Sequence variants of a minibinder against a Streptomyces lipocalin-like domain-containing protein

Target, a lipocalin-like domain-containing protein from Streptomyces: MDDQTQYRLTLLSGGRMVMEGTWFDAAVADRKFRSWIGDYSGLKDTRIVLEEQAGPAGQWLVVKTWPQETGAQ

Starting minibinder: SLPFLEKLIRELLGDGPEGVRLVLDKNASDLIIRQAVSIVRRVKPYSIINVVRRPGEPVRINIIPKDEGANQ

Folding the sequences together gives this model.
Amino acid sequence: MDDQTQYRLTLLSGGRMVMEGTWFDAAVADRKFRSWIGDYSGLKDTRIVLEEQAGPAGQWLVVKTWPQETGAQ
Amino acid sequence: SLPFLEKLIRELLGDGPEGVRLVLDKNASDLIIRQAVSIVRRVKPYSIINVVRRPGEPVRINIIPKDEGANQ
């Protein structure tokens, strides 16, 4: 429990955050990432960002985004 | 759209999240905000819910899901 990695999924639309959730289970976060693409791609300028935090107080690192981007933006 | 909002909230709360945040338009009505809170209460009745509304900024609804009453 002390060393659990957290995953954060953020949905943005029109350049604004719409919702965000965090989980400890990578498989759950990945499944939600995929389902949010299908469910919310119809919003204005949808972006979905999955991030991982290694341990408490660690930095949040982007794992993947939709639409897919190259490098840091 | 209330059915869309309910779908979002149930999706967010359905798999044991540590925390959830919703962001509504800065012009979101009190009605839609209360409806969001009501949906959260139906799904996770003991959640700690904090609504933050500042002039010119989107409405933020911060949710910490809880299984049994606040402060336990």

None of these binders was made or assayed, and all structures and binding effects are computed predictions.

(1) The first variant combined L12R, P17F and E18S, with the starting design as the reference. L12, in the binder's first helix, had packed against target M19 and W36, and loop residue P17 against target W23. E18, in the first strand, had paired its backbone with target T22 and touched target F24. Predicted affinity came out far behind the reference, and the changes were dropped. No reliable bound arrangement emerged. Burying arginine among nonpolar side chains was a plausible cause, although it was not tested alone.

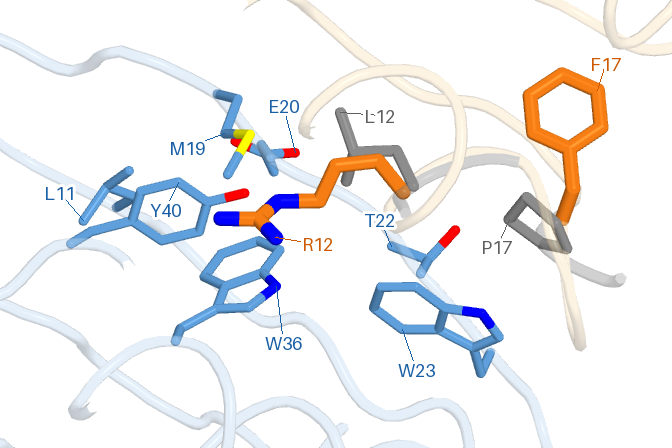
L12R and P17F laid onto the earlier design's pose near target M19, W23 and W36, with old side chains gray, new ones orange and target residues blue. In every panel, a dashed line is a polar contact in that particular model; the description keeps to bonds found in a majority of the models.

(2) D25E lengthened a binder loop residue that had formed a salt bridge with target R16. The variant kept about the same predicted affinity and was not adopted. E25 made no lasting target contact, suggesting that the bridge contributed little.

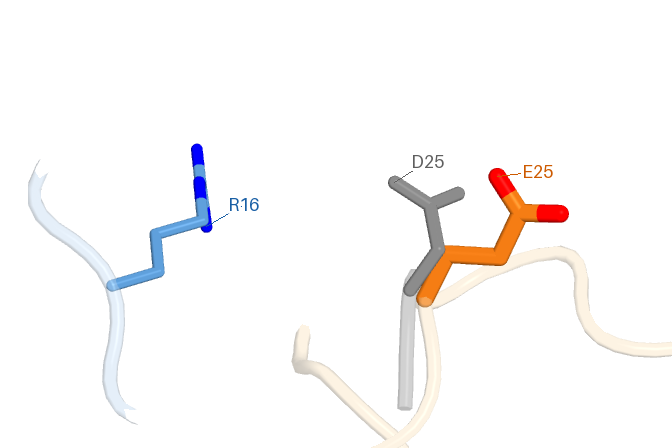
D25E beside target R16.

(3) L12R was next combined with G16W and E18Y. Binder L12 had rested on target M19 and W36, loop residue G16 had grazed target W23, and E18 had met target T22 and F24. Modelled affinity stood far below that of the reference, which was retained. The binder could not be placed with confidence. The shared L12R again suggested a cost for buried charge, but either new aromatic residue could have contributed.

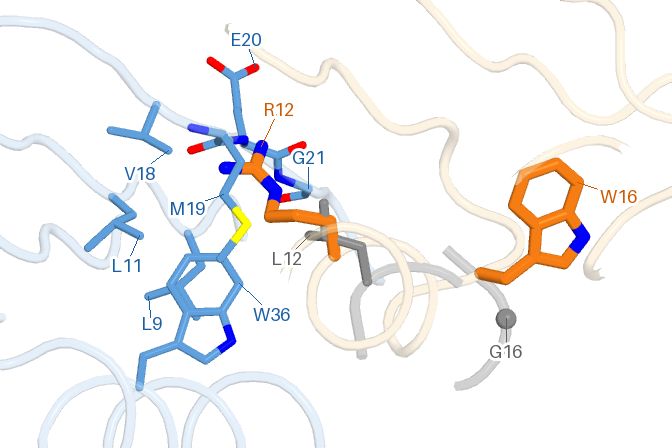
L12R and G16W laid onto the earlier design's pose, with target M19, E20 and W36.

(4) G19T added a side chain in the binder's first strand, where glycine had hydrogen-bonded to target T22 through its backbone. The prediction indicated an affinity gain, and this variant became the reference. T19 preserved those bonds and added another to target T22, while binder R21 gained packing against target E20. The extra bond and threonine's preference for strands probably both helped.

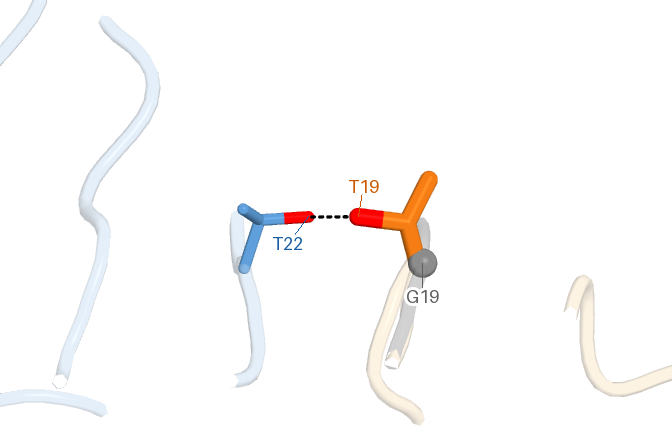
G19T beside target T22.

(5) K7R, G14Y and D15W were introduced together. In the binder's first helix, K7 had lightly touched target D39 and Y40, and the G14 backbone had bonded to target K32. Loop residue D15 had formed salt bridges with target R31 and K32 and a backbone hydrogen bond to target W23. Computed affinity fell far behind the reference, and the set was discarded. No dependable complex was obtained. Replacing a well-paired acid with a bulky ring may have mattered, though the changes were not separated.

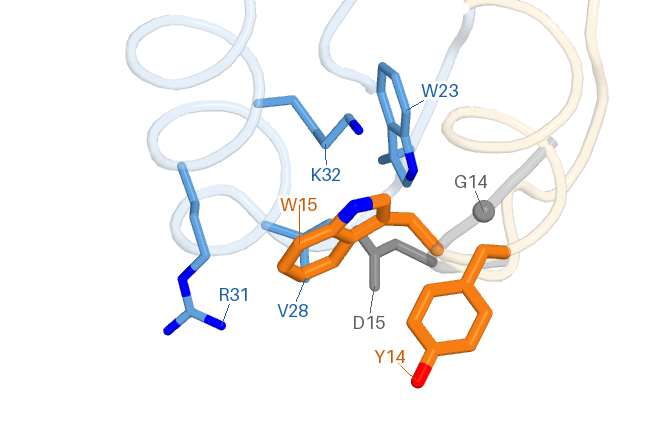
D15W and G14Y with target W23, V28, R31 and K32.

(6) R21N altered a binder strand residue that had touched target M17 and engaged target E20 through backbone pairing, packing and a salt bridge. The variant lost predicted affinity and was not kept. N21 still paired with and packed on target E20, but a hydrogen bond replaced the salt bridge and the methionine contact disappeared. Asparagine's low strand propensity may have mattered more than these losses.

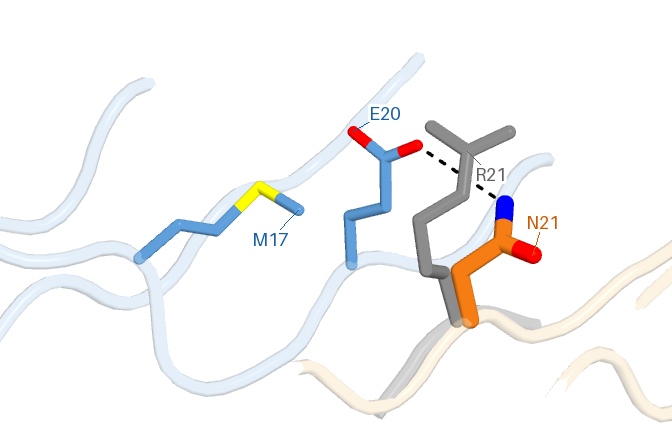
R21N with target M17 and E20.

(7) G14I replaced the glycine ending the binder's first helix, whose backbone had bonded to target K32. Expected affinity stood level with the reference, so glycine was retained. I14 only brushed that lysine, and binder E11 lost its salt bridge to target K32 and its hydrogen bond to target W36. These interactions appeared dispensable.

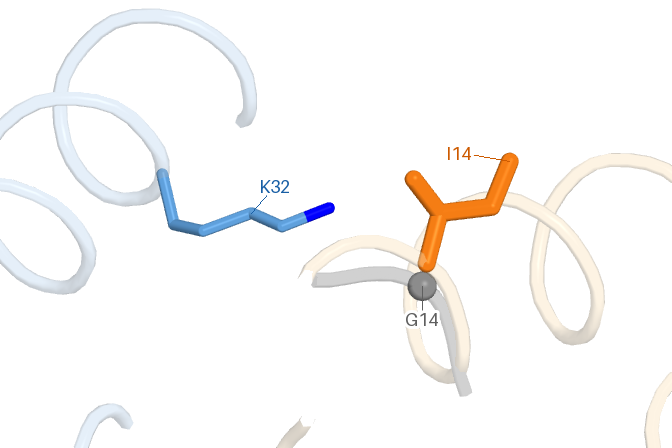
G14I beside target K32.

(8) R21A removed most of the binder side chain that had reached target M17 and E20. The prediction showed essentially no effect on affinity, and the reference stayed. A21 kept backbone pairing and packing with target E20, which gained a salt bridge from binder R60, and binder V20 settled against target G21. Arginine was thus unnecessary at position 21, perhaps because R60 compensated, and its removal alone did not explain R21N.

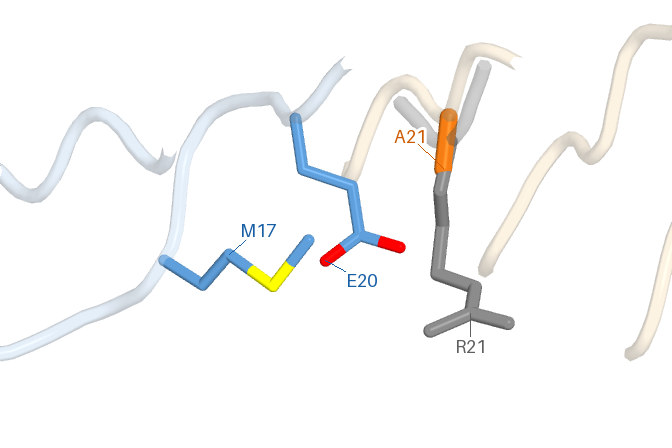
R21A with target M17 and E20.

(9) P17N, V20L and L22N altered the binder's loop and first strand. P17 had lain against target W23, while V20 had skimmed target E20 and G21, and L22 target V18 and M19. Predicted affinity came out far behind the reference, and none was carried forward. Without a trustworthy bound structure, contacts could not explain the result, although exchanging two nonpolar residues for asparagine may have disturbed packing.

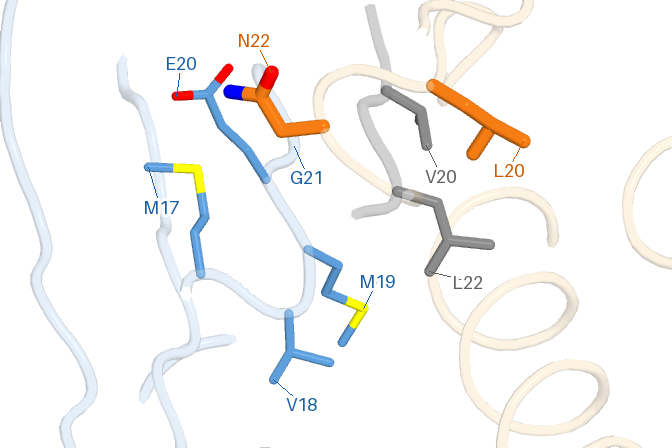
L22N and V20L with target V18, M19, E20 and G21.

(10) D15E, P17I and V20E were combined. Binder D15 had bridged target R31 and K32, P17 had contacted target W23, and V20 had marginally touched target E20 and G21. The variant suffered a large loss of modelled affinity and was set aside. Its position on the target was unresolved. A new acid near target E20 or an altered loop shape could have been responsible.

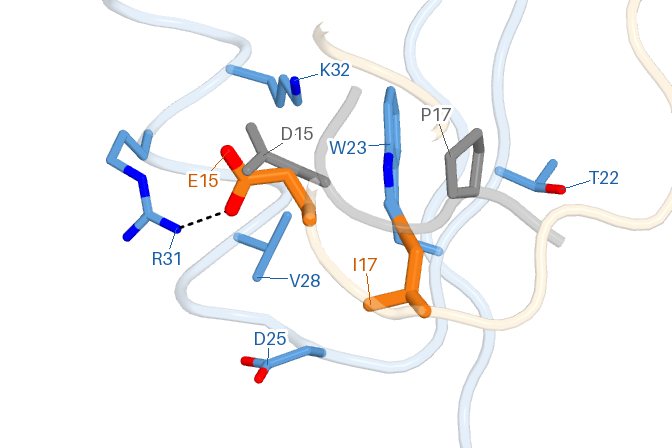
D15E and P17I with target W23, V28, R31 and K32.

(11) D25E was repeated in the binder carrying T19, where D25 still paired with target R16. Computed affinity stood level with the reference, and aspartate remained. E25 again lacked a steady partner, and binder E11 lost its hydrogen bond to target W36. Neither contact seemed important.

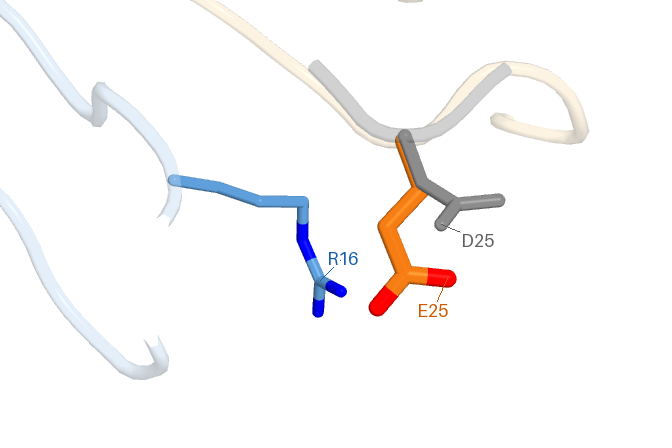
D25E near target R16.

(12) E11D shortened a residue in the binder's first helix. E11 had made a salt bridge and a backbone hydrogen bond to target K32, bonded to target W36, and packed on target W36 and Y40, close to the like charge of target D39. An affinity gain was predicted, making this variant the reference. D11 kept the backbone bond and the nearby like charge, but traded the other contacts for a hydrogen bond to target Y40. Binder K7 gained a salt bridge with target D39 and packing on target D39 and Y40, while binder R21 left target M17. The shorter acid may have let this part of the helix fit more closely.

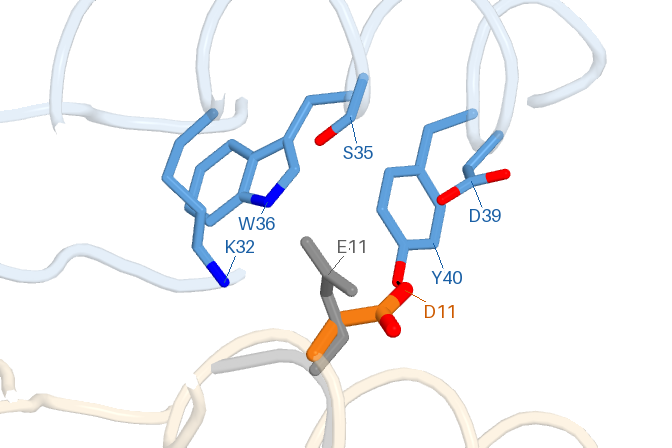
E11D with target K32, W36, D39 and Y40.

(13) L12Y, D15Y and E18S were made together. Binder L12 had packed on target M19, E20 and W36, D15 had bridged target R31 and K32, and E18 had met target T22 and F24. Predicted affinity trailed the reference by a wide margin, and the changes were dropped. Y12 gained contacts, reaching target G21 and W23, and S18 added hydrogen bonds to target T22. However, Y15 formed no salt bridges, binder K7 lost its packing, and binder G14 lost its bond to target K32. The added contacts apparently could not offset lost charge pairing or crowding at position 12.

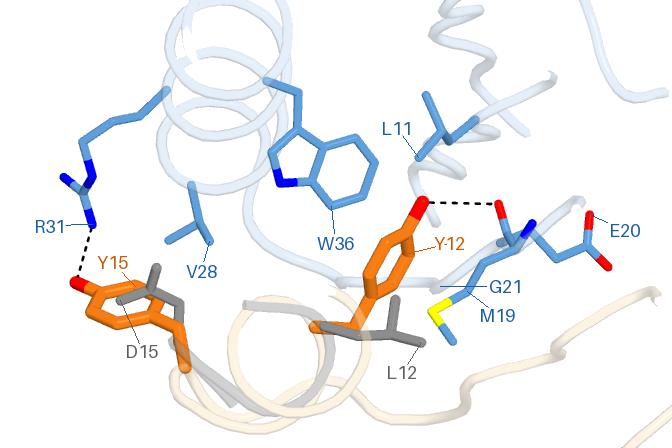
L12Y and D15Y with target M19, V28, R31 and W36.

(14) N50D changed a residue in the binder's second strand that had no persistent target contact. The variant roughly kept its expected affinity and was not adopted. D50 likewise stayed off the interface, which probably explained the result. Binder G14 lost its bond to target K32 without evident cost.

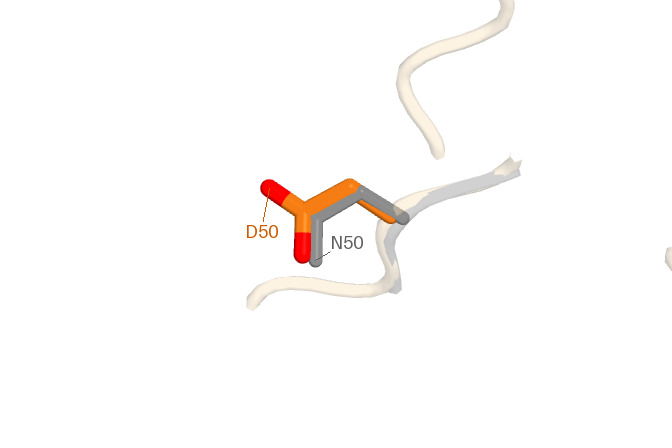
N50D, with no target residue close enough to draw.

(15) L12P, G14E and R21H were combined. Binder L12 had contacted target M19, E20 and W36, G14 had bonded to target K32, and R21 had formed a salt bridge with target E20. Modelled affinity stood above that of the reference, and all three changes were carried forward. P12 still packed on target M19 and W36, E14 had no stable partner, and H21 kept backbone pairing and packing with target E20 without the bridge. Binder L8 gained contact with target V18, while binder K7 left target Y40. A compact proline near the helix end may have improved the fit, but this variant alone could not assign credit.

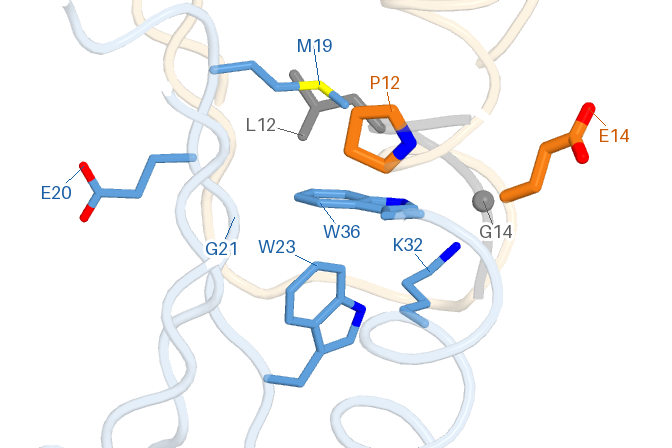
L12P and G14E with target M19, K32 and W36.

(16) P17T replaced the binder's loop proline, which had rested on target W23. The prediction indicated an affinity loss, so proline stayed. T17 both packed on and hydrogen-bonded to that tryptophan, and binder E18 and L22 gained packing, but binder D15 lost its backbone bond to target W23. Proline probably held the loop in a shape suited to that bond.

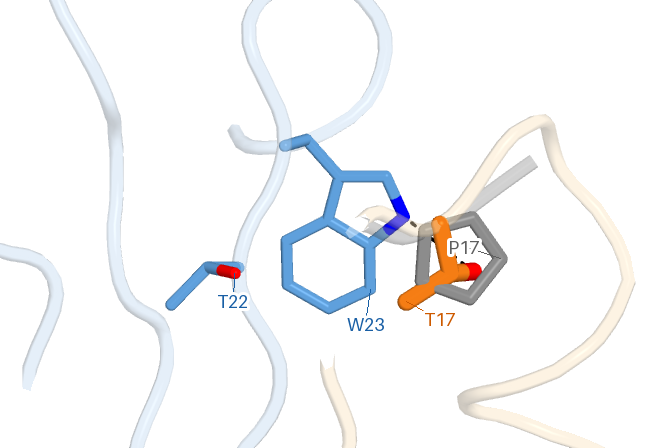
P17T with target T22 and W23.

(17) P12L restored the binder's leucine where proline had touched target M19 and W36. Computed affinity came out behind the reference, and P12 was retained. Leucine kept both contacts and added target E20, while binder E14 gained a salt bridge with target K32. This single change showed that proline was favored in this background, possibly through backbone shape, since the contacts did not explain the preference.

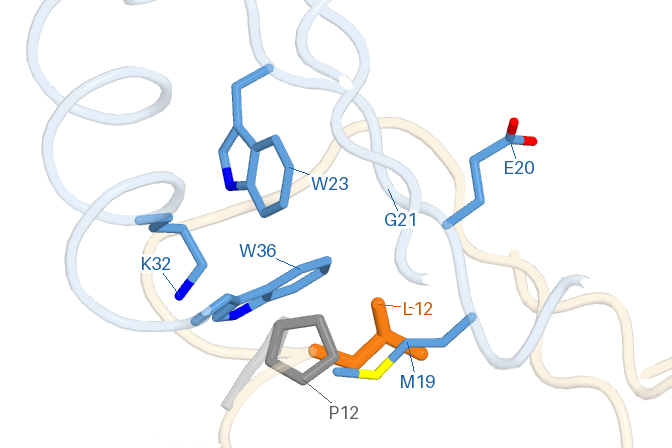
P12L with target M19, E20, K32 and W36.

(18) L22K placed a charge in the binder's first strand, where leucine had only brushed target V18 and M19. The variant lost predicted affinity and was discarded. K22 packed against target V18 and hydrogen-bonded to its backbone. These contacts may not have repaid the cost of drawing a charge out of water beside a nonpolar surface.

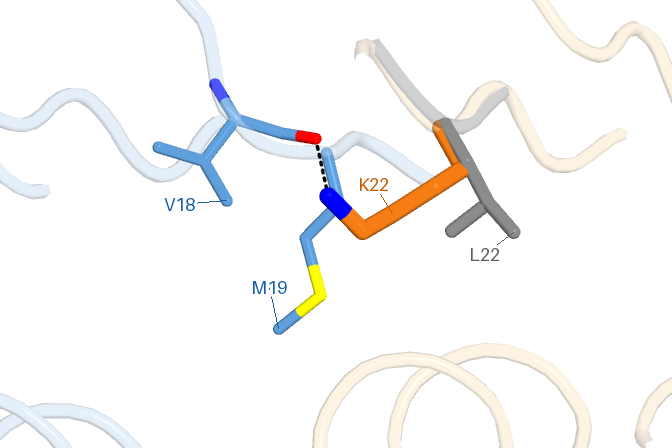
L22K with target V18 and M19.

(19) G16V added a branched side chain to the binder loop, where glycine had grazed target W23. Expected affinity stood below that of the reference, and glycine was kept. V16 touched that tryptophan just as lightly, and binder L22 gained packing on target M19. The contacts offered no explanation, but the loop may need backbone angles that valine adopts poorly.

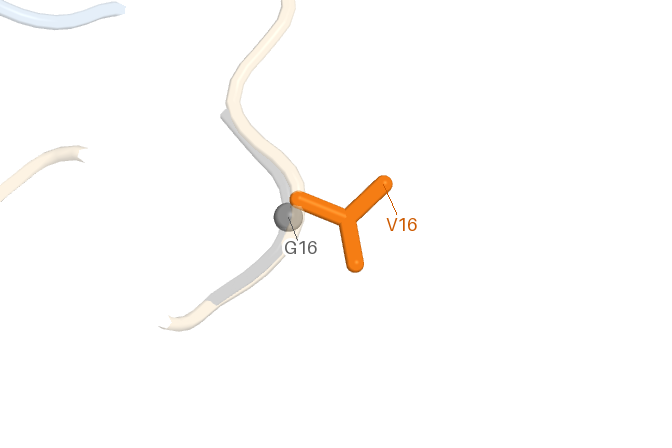
G16V, with no target residue close enough to draw.

The best design carried E11D, L12P, G14E, G19T and R21H, had a confidently modelled interface, and was predicted to bind far better than the start.

Final sequence: SLPFLEKLIRDPLEDGPETVHLVLDKNASDLIIRQAVSIVRRVKPYSIINVVRRPGEPVRINIIPKDEGANQ

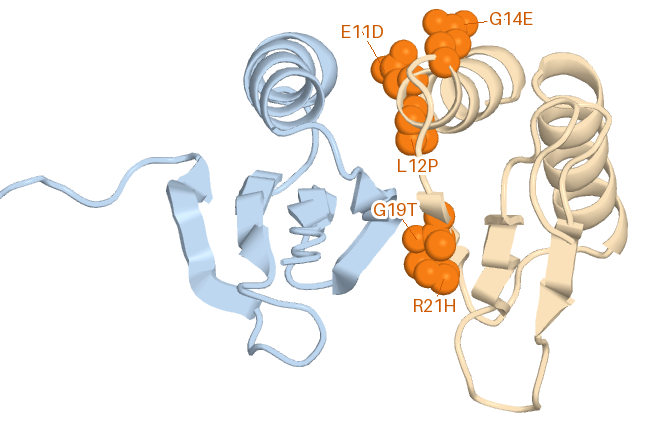
The final complex, with the target pale blue, the binder pale orange and side chains that differ from the start as orange spheres.

Overall, the predictions favored a binder that paired a strand with the target's strand and laid a helix against the adjoining nonpolar surface. Binder positions 18, 19, 21 and 23 supplied backbone bonds to target T22, E20 and V18, with threonine preferred to glycine at 19 and no positive charge required at 21. In the binder helix, nonpolar F4, L8 and compact P12 covered target V18, M19, W36, Y40 and L43, while K7 paired with target D39 and a short acid at 11 bonded to target Y40. The favored binder loop had aspartate at 15 facing target R31 and K32, glycine at 16, and proline at 17 against target W23. The changes at binder positions 25 and 50, and G14I, mattered little. The predictions disfavored binder valine at 16, threonine at 17, asparagine at 21 and lysine at 22. Every combination that put arginine or tyrosine at 12, or replaced D15 or P17, fared far worse, although no single change in those sets could be blamed.